Designing an antibody against a Pontibacter transcriptional regulator

The target is a transcriptional regulator from Pontibacter, or possibly one domain of it: MECPTQPLLWFFTAIRRDPRIGPSHIALYAALYRRWLEQAGTDPVLGYSHELMPAAKLCSSGTYHRVLRELHAYGYVRYVPSYNRLRPSQIFLHPESRGRK

The starting binder is an antibody Fv: VH: QVQLKESGPGLVAPSQSLSITCTVSGFSLTEAAINWIRQPPGKGLEWLGMIYHDGSTNYNSALKSRLSITKDNSKSQVFLKMNSLQTDDTARYYCARGFGITVGEGIFSYWGQGTLVTVSA VL: DIQMTQTTSSLSASLGDRVTISCRASHDIDVDLNWYQQKPDGTLKLLIYYASFLRSGVPSRFSGSGSGTDYSLTISNLEQEDVATYFCQQFYSTSLTFGGGTKLEIK

Here is the predicted structure of the unmutated complex.
């Protein structure tokens, strides 16, 4: 892992003039970044909505999924949903950065 | 594997039009912007314009009247057309992919190898 | 349009040296600046984006810095494969512009 702060610093640099990004997007990215650090800085972040929602202070599943899909659609994360309740979704913090060489 | 490849005419007469095709693979044209850049022999790089994921365009203001960028998402092809060629339009023409879907379209993360176009009588 | 100036057009250095390539914008570009490497065969590669973020797969001996109008690319411990021309490019305005390039050679 080259620089553990680079995904977060990049995110805040990239959103400076993006009016579509609001507090909920920032909160979710921060929650994802914390979990990414817990995984020793490896993509993808593995997690369930029931763990990530309270970490991001998001009160509804609808808000969580909307914000996550928006982060994906805008290019701030790559989101691969799980359709199996027993397997977590995969979330890559930086679509162009895979971490390892 | 993200790849871009330019295909052009090689030699074009002055006053004619240039048509170059960028064929992409490893991603959908609905996922990224495509930029066109040229480099005259022995000189620096000049950005020509881009086509966004949604088909809208943005052109270098100095060349805008002569440029047209279009695409065919189903064929994974982006097209550059430049009218009224002169000898100083001789250059290597590159296509390049932007960084993300709607973030970093002006960060050229993947480049084609370029195709040489010579404008000569 | 924002003009990008690389005042040094050519630079010679020895293997193992630390070199710095400068880039100046005519207007504040708020770190919306990228660095590219062009090898002698003409191939282009993104090195640095947003002035200081290293592209995945680029050797860590490359680094970028700067703010406002003044930016630089630093190569530590110069290697033979670093023989190339280096371009800065701004994306602050909708009209994207490149610096004139700095050719790096090994003496």
């Amino acid at each position: 892992m080259e620089c553990p702060t680079q995904p977060l610093l990049w995110f805040f640099t990239a959103i400076r003039r993006d009016p579509r990004i609001g507090p909920s997007h920032i909160a979710l990215y921060a929650a994802l970044y914390r979990r990414w650090l817990e995984q020793a800085g490896t993509d993808p972040v593995l997690g369930y909505s029931h763990e990530l929602m309270p970490a991001a202070k998001l009160c509804s599943s609808g808000t969580y999924h909307r914000v996550l899909r928006e982060l994906h659609a805008y290019g701030y994360v790559r989101y691969v949903p799980s359709y199996n309740r027993l397997r977590p979704s995969q979330i890559f913090l930086h679509p162009e950065s895979r971490g390892r060489k | 594997q993200v790849q871009l490849k330019e295909s052009g005419p090689g030699l074009v007469a002055p006053s004619q039009s240039l048509s170059i095709t960028c064929t992409v693979s490893g991603f959908s044209l609905t996922e990224a912007a495509i930029n066109w850049i040229r480099q005259p022999p022995g000189k620096g790089l000049e950005w020509l314009g881009m086509i966004y994921h949604d088909g809208s365009t943005n052109y270098n203001s100095a060349l805008k009247s002569r440029l047209s960028i279009t695409k065919d998402n189903s064929k994974s092809q982006v097209f550059l057309k430049m009218n009224s060629l002169q000898t100083d339009d001789t250059a290597r023409y590159y296509c390049a992919r932007g960084f993300g879907i709607t973030v970093g379209e002006g960060i050229f993360s993947y480049w084609g190898q370029g195709t040489l176009v010579t404008v000569s009588a | 349009d924002i003009q990008m100036t690389q005042t040094t057009s050519s630079l010679s250095a020895s293997l193992g040296d630390r070199v710095t390539i400068s880039c100046r914008a005519s207007h504040d570009i708020d770190v919306d600046l990228n660095w590219y490497q062009q090898k002698p065969d003409g191939t282009l590669k993104l090195l640095i984006y947003y002035a200081s973020f290293l592209r995945s797969g680029v050797p860590s001996r490359f680094s970028g810095s700067g703010s406002g109008t003044d930016y630089s690319l630093t190569i530590s411990n110069l290697e033979q494969e670093d023989v190339a021309t280096y371009f800065c490019q701004q994306f602050y305005s909708t009209s994207l512009t490149f610096g004139g390039g700095t050719k790096l050679e090994i003496k």

The site combines a helical face of the target (Q6, L9, W10, T13, A14), a positively charged patch (R16, R17, R20), and surfaces around Y74, Y76 and E96. Light-chain aromatic rings cover the helix, light-chain aspartates pair with target R16 and R17, and the heavy-chain CDR-H3 loop reaches target W10, R20, Y74, Y76 and E96. Numbering is sequential along each chain and follows no antibody scheme.

All structures and effects on binding here are computed from a model's assessment of the interface, and none is measured. Each trial edits the parent sequence, meaning the best design so far.

Trial 1. Problem: What do heavy-chain T102→L and S109→R, both in CDR-H3, do? Solution: They are predicted to impair binding severely. Heavy-chain T102 hydrogen-bonds to target R20 and the backbone of target Y74, while heavy-chain S109 has no consistent partner. Leucine lacks threonine's hydroxyl, a possible cost, but the variant cannot be placed reliably on the target. Neither edit is kept.

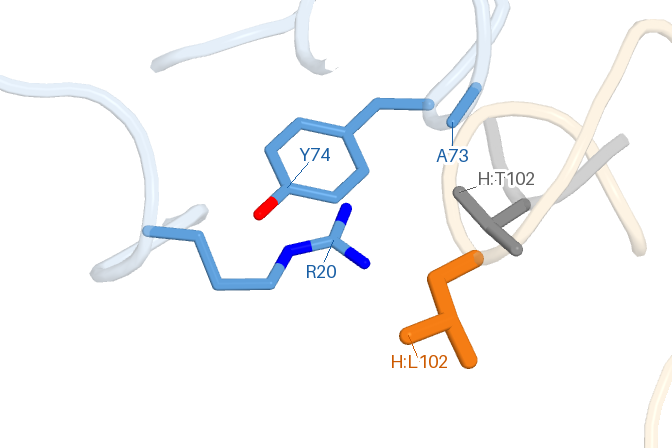
Heavy-chain T102→L, with the old side chain gray, the new one orange, and target R20, A73 and Y74 blue. Throughout, dashed lines are the polar contacts of just the one model drawn; the text follows the consensus of the predictions, so the two can differ.

Trial 2. Problem: How do light-chain D30→K in CDR-L1 and R55→H in CDR-L2 fare? Solution: The pair is predicted to impair binding and is dropped. Light-chain D30 forms a salt bridge with target R16, whereas light-chain R55 only grazes target E96. Lysine could turn that attraction into repulsion, although the new geometry is uncertain.

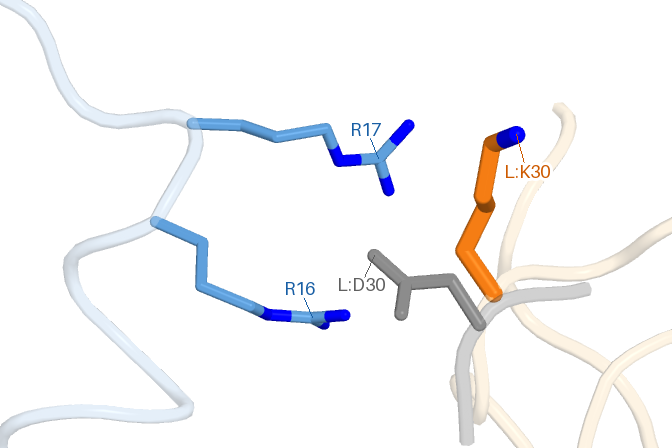
Light-chain D30→K beside target R16 and R17.

Trial 3. Problem: What follows from light-chain D32→E in CDR-L1 and F53→I in CDR-L2? Solution: Predicted binding is sharply impaired, so the parent sequence stays. Light-chain D32 makes salt bridges with target R16 and R17, and light-chain F53 lies across target Q6, L9, W10 and T13. No dependable structure emerges. Since the edits preserve charge and hydrophobicity, the difficulty may be length or shape.

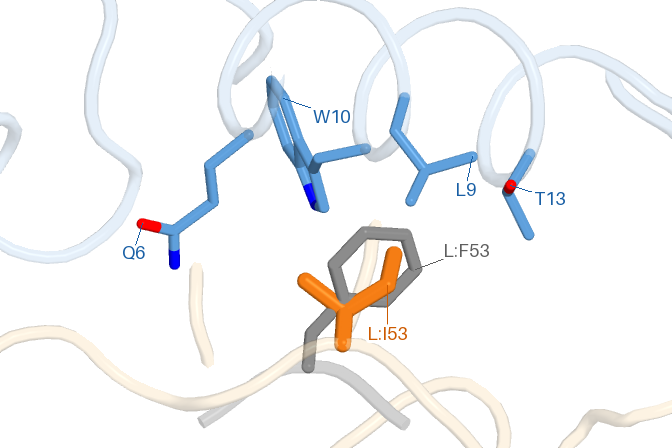
Light-chain F53→I with target Q6, L9, W10 and T13.

Trial 4. Problem: What if light-chain Y49→R, in the framework, accompanies light-chain F53→Q? Solution: This is predicted to impair binding greatly and is set aside. Both original rings rest against target W10. Polar replacements probably cover that large aromatic side chain poorly, though their positions are unresolved.

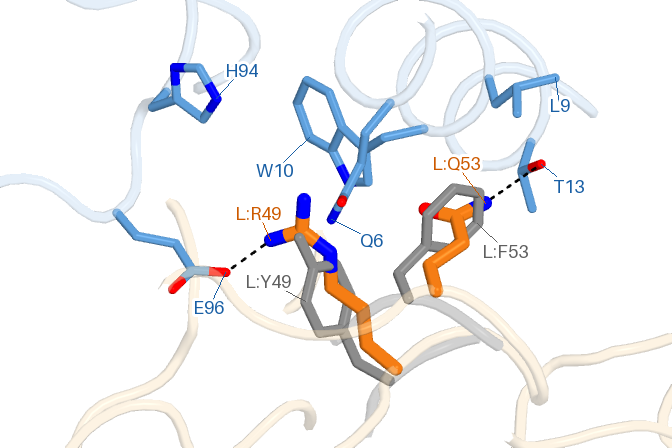
Light-chain F53→Q and Y49→R among target Q6, L9, W10, T13, H94 and E96.

Trial 5. Problem: How does the design respond to light-chain F53→W and L54→S in CDR-L2? Solution: A large impairment of binding is predicted, and neither edit carries forward. Light-chain L54 hydrogen-bonds to target Q6 through its backbone, which serine could also do. Tryptophan may be too bulky for phenylalanine's place on the helix, but without a reliable structure that remains a guess.

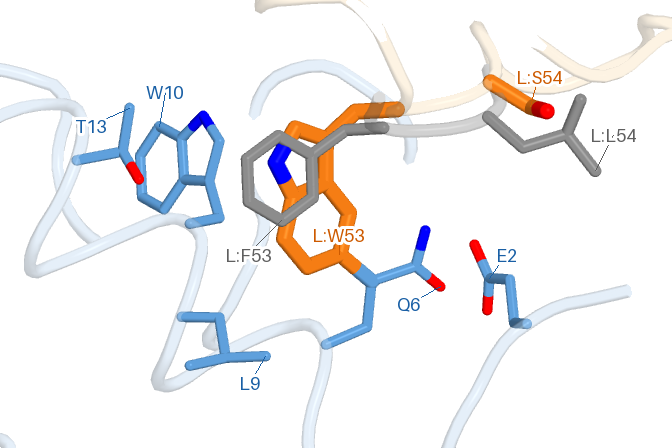
Light-chain F53→W and L54→S near target E2, Q6, L9, W10 and T13.

Trial 6. Problem: What is the effect of heavy-chain T102→P with S109→R? Solution: These edits are predicted to impair binding and are discarded. Proline touches target Y74 but gives up threonine's hydrogen bonds. The arginine lies against target E96 and hydrogen-bonds to its backbone, which apparently does not compensate.

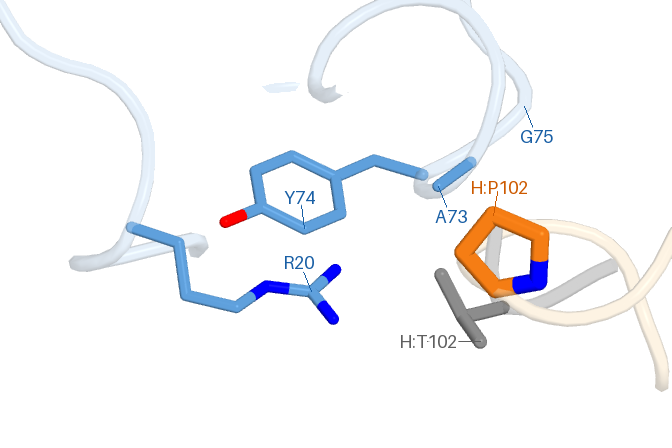
Heavy-chain T102→P with target R20, A73, Y74 and G75.

Trial 7. Problem: What comes of light-chain F53→D together with Y92→F in CDR-L3? Solution: The combination is predicted to impair binding badly, leaving the parent sequence unchanged. Light-chain Y92 leans on target R17, and phenylalanine retains its ring. Putting a charged aspartate against target L9 and W10 seems the harsher change, but the modelled complex is too uncertain to confirm this.

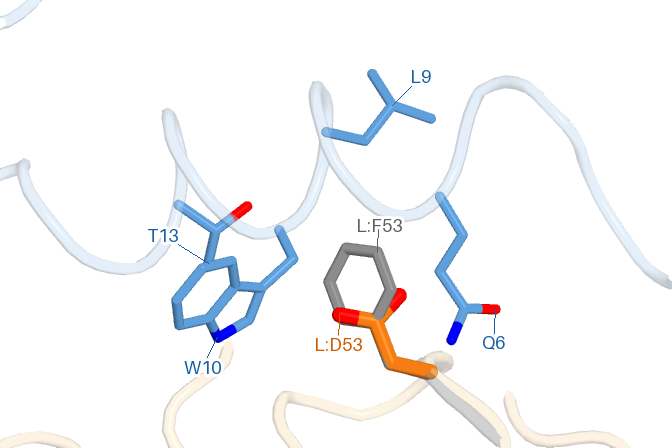
Light-chain F53→D, laid onto the earlier design's pose, with target Q6, L9, W10 and T13.

Trial 8. Problem: What happens with heavy-chain R97→T in CDR-H3 and light-chain L54→V? Solution: Together they are predicted to improve binding, and both enter the parent sequence. Heavy-chain position 97 has no stable target contact before or after. Light-chain V54 loses the backbone hydrogen bond and only brushes target Q6 and E96, but light-chain Y49 now presses against target E96 and hydrogen-bonds to it. The benefit may therefore be an indirect adjustment of fit, which neither edit can claim alone.

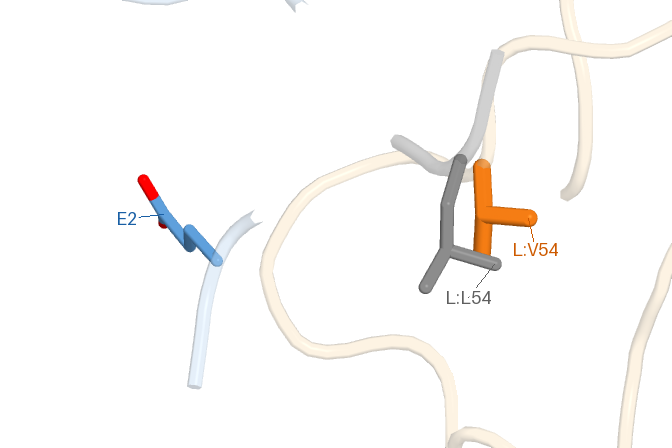
Light-chain L54→V with target E2.

Trial 9. Problem: How do heavy-chain F99→L and S109→R in CDR-H3 affect the design? Solution: Binding is predicted to be impaired, so both are dropped. The arginine gains a salt bridge with target E96. However, heavy-chain F99 and light-chain Y49 had both packed against that glutamate, and those contacts disappear, with the leucine merely skimming target R98. Ring packing may be worth more here than an added charge pair.

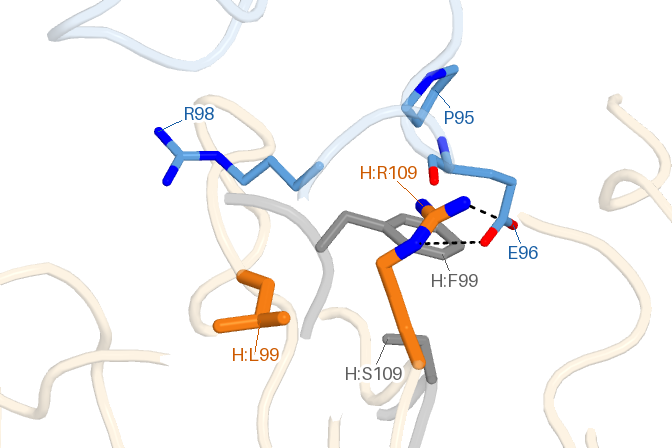
Heavy-chain F99→L and S109→R near target P95, E96 and R98.

Trial 10. Problem: What about heavy-chain V103→A in CDR-H3 with light-chain Y50→R in CDR-L2? Solution: They are predicted to impair binding heavily and are not retained. Heavy-chain V103 sits against target Y76 and shares a backbone hydrogen bond with target Y74, while light-chain Y50 covers target W10, T13 and A14. The new arrangement is unclear, but a smaller alanine and a charged arginine could each weaken nonpolar packing.

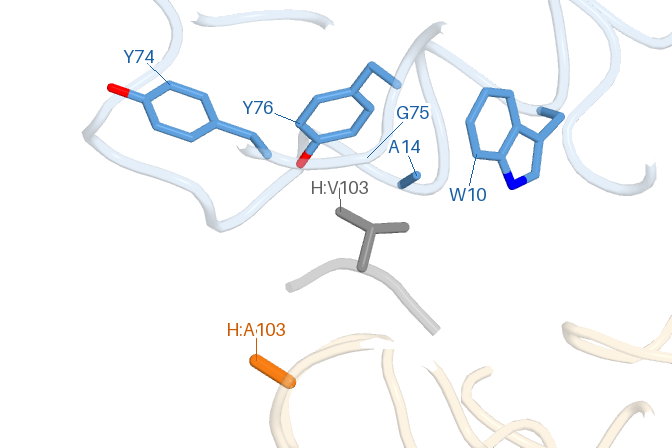
Heavy-chain V103→A, laid onto the earlier design's pose, with target W10, A14, Y74, G75 and Y76.

Trial 11. Problem: Where do heavy-chain I101→E in CDR-H3 and light-chain D30→Q lead? Solution: The prediction is greatly impaired binding, and the parent sequence stands. In that sequence, light-chain D30 forms salt bridges with both target R16 and R17, which neutral glutamine cannot do. Heavy-chain I101 has only glancing contact with target A73 and R98. No trustworthy structure shows whether glutamate could pair with that arginine.

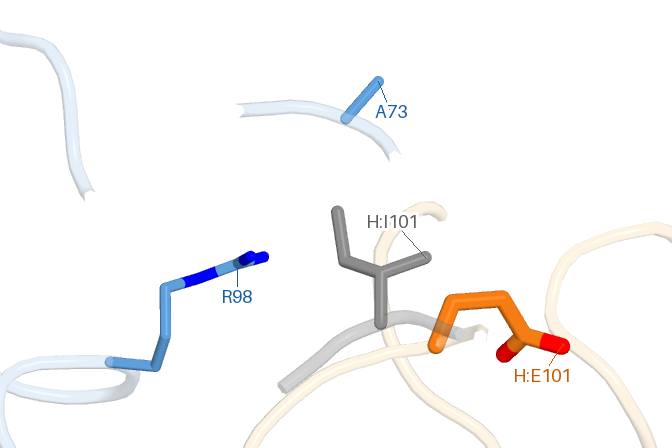
Heavy-chain I101→E beside target A73 and R98.

Trial 12. Problem: What results from heavy-chain F99→G and light-chain Y49→F? Solution: This pair is predicted to impair binding and is left behind. Glycine gives up the ring that meets target E96. Light-chain F49 settles against target W10, whereas the tyrosine contacts target P95 and E96 and hydrogen-bonds to the latter. Losing both holds on that glutamate plausibly outweighs a new contact between heavy-chain V103 and target G75.

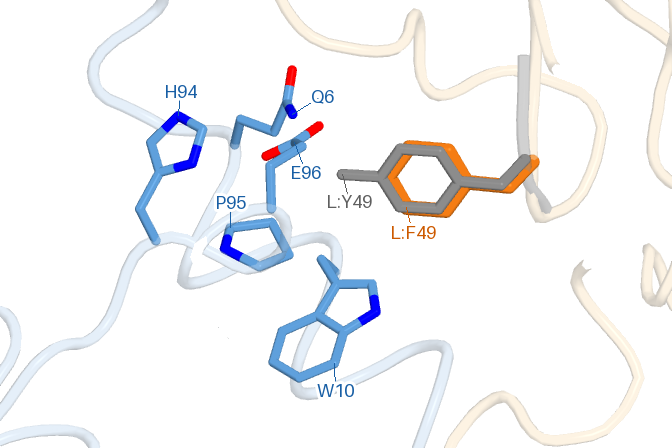
Light-chain Y49→F among target Q6, W10, H94, P95 and E96.

Trial 13. Problem: How do light-chain R55→Y and S56→D in CDR-L2 perform? Solution: Impaired binding is predicted, so neither stays. Light-chain position 55 contacts target E96 either way. Light-chain S56 offers that glutamate a backbone hydrogen bond, while aspartate brings a negative charge close to it. Despite a new salt bridge to target R100, this repulsion may unsettle the interface, which also loses contacts with target R17, Y74 and P95.

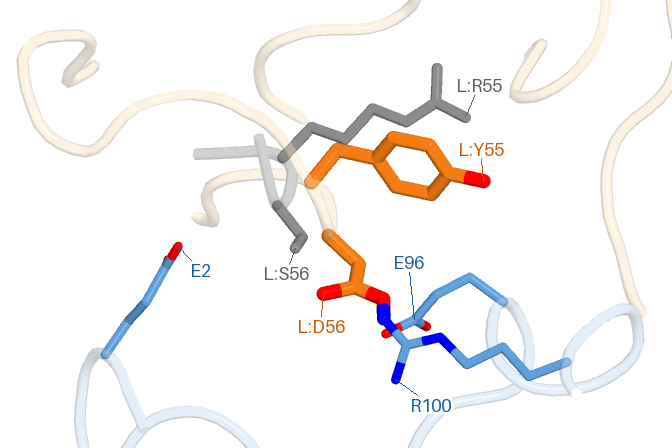
Light-chain S56→D and R55→Y with target E2, E96 and R100.

Trial 14. Problem: What do heavy-chain V103→P and light-chain F53→I do together? Solution: They are predicted to impair binding severely and are discarded. Proline has no backbone NH and restricts the loop, which could disrupt the hydrogen bond to target Y74. Isoleucine removes the flat ring from the target helix. Both explanations are tentative because the complex cannot be modelled with confidence.

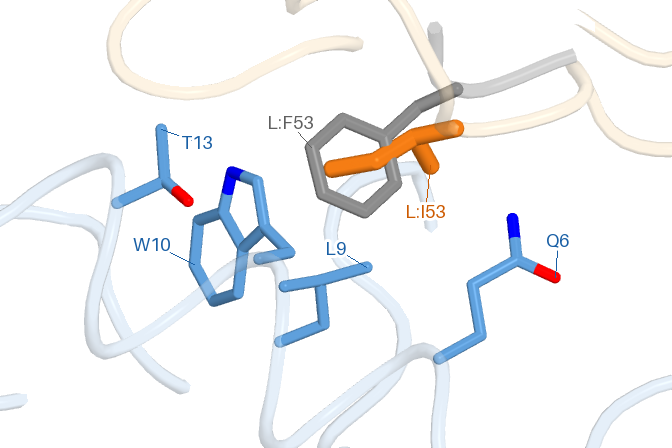
Light-chain F53→I beside target Q6, L9, W10 and T13.

Trial 15. Problem: What if heavy-chain F99→S is paired with light-chain F53→L? Solution: Predicted binding is strongly impaired, and the parent sequence holds. One edit removes a ring from target E96, the other from the helix around target W10. No clear binding geometry remains. Leucine's hydrophobicity may be an inadequate substitute for an aromatic face, though the serine could also account for the loss.

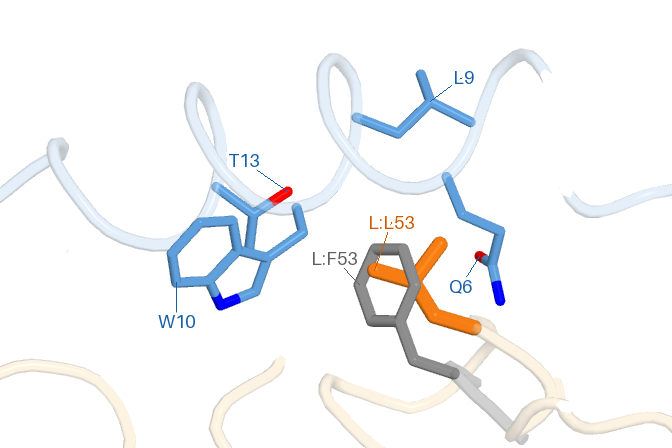
Light-chain F53→L with target Q6, L9, W10 and T13.

Trial 16. Problem: How does heavy-chain F27→Y in CDR-H1 combine with light-chain D32→E? Solution: Binding is predicted to stay about the same, and the edits are not adopted. Heavy-chain Y27 gains contacts with target R98 and G99, and heavy-chain I101 also packs against that arginine. Meanwhile, light-chain E32 bridges only to target R17, which light-chain D30 releases. Gains and losses may cancel. The result hints that light-chain F53→I is the costlier edit in trial 3, although the backgrounds differ.

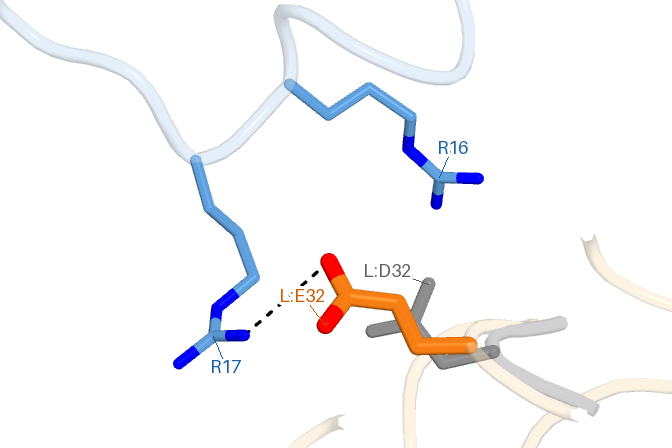
Light-chain D32→E beside target R16 and R17.

Trial 17. Problem: What is the effect of heavy-chain V103→Y and G104→I in CDR-H3? Solution: The pair is predicted to improve binding and is carried forward. Heavy-chain Y103 trades valine's contacts with target Y74 and Y76 for packing along target R17, D18, P19 and R20. Heavy-chain I104 lightly touches target R17, where glycine had no regular contact. New hydrogen bonds join heavy-chain I101 to target R98, light-chain S56 to target E96, and light-chain Y92 to target R17. These gains seem to outweigh lost links from heavy-chain T102 to target Y74 and light-chain D30 to target R17, though neither edit is tested alone.

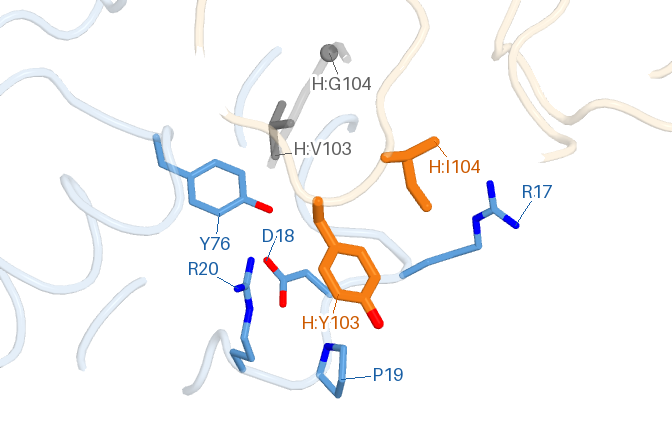
Heavy-chain V103→Y and G104→I, with the old binder laid onto the new pose, near target R17, D18, P19, R20 and Y76.

The best design overall carries heavy-chain R97→T, V103→Y and G104→I, plus light-chain L54→V: VH: QVQLKESGPGLVAPSQSLSITCTVSGFSLTEAAINWIRQPPGKGLEWLGMIYHDGSTNYNSALKSRLSITKDNSKSQVFLKMNSLQTDDTARYYCATGFGITYIEGIFSYWGQGTLVTVSA VL: DIQMTQTTSSLSASLGDRVTISCRASHDIDVDLNWYQQKPDGTLKLLIYYASFVRSGVPSRFSGSGSGTDYSLTISNLEQEDVATYFCQQFYSTSLTFGGGTKLEIK

It is predicted to bind far better than the starting design, with moderate confidence in the modelled interface.

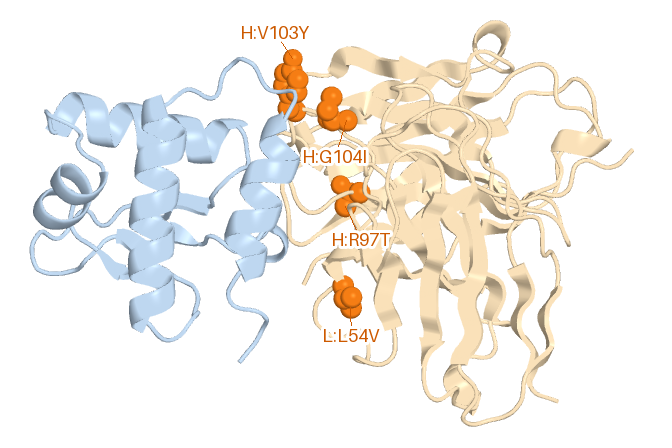
The whole final complex, with the target pale blue, the binder pale orange, and side chains that differ from the start as orange spheres.

What does this target want from a binder? On its helix around W10, the predictions favor tyrosine at light-chain 50 and phenylalanine at light-chain 53. Every replacement of that phenylalanine, whether aliphatic, polar, charged or larger, accompanies a steep predicted loss, though always alongside another edit. At target R16 and R17, they favor acidic side chains at light-chain 30 and 32, supported by light-chain Y92.

Around target E96, the preferred partners are the ring of heavy-chain F99 and the hydrogen-bonding light-chain Y49 and S56. Along the target loop from R17 to R20, the predictions favor a broad tyrosine at heavy-chain 103 with isoleucine beside it. They also favor heavy-chain T97 paired with light-chain V54, despite little direct contact.

The predictions argue against stripping out the interface rings, neutralizing or reversing the charge of light-chain D30, and placing an acid beside target E96. Proline at heavy-chain 102 or 103 and arginine at heavy-chain 109 appear only in pairs predicted to impair binding, even when the arginine adds a salt bridge.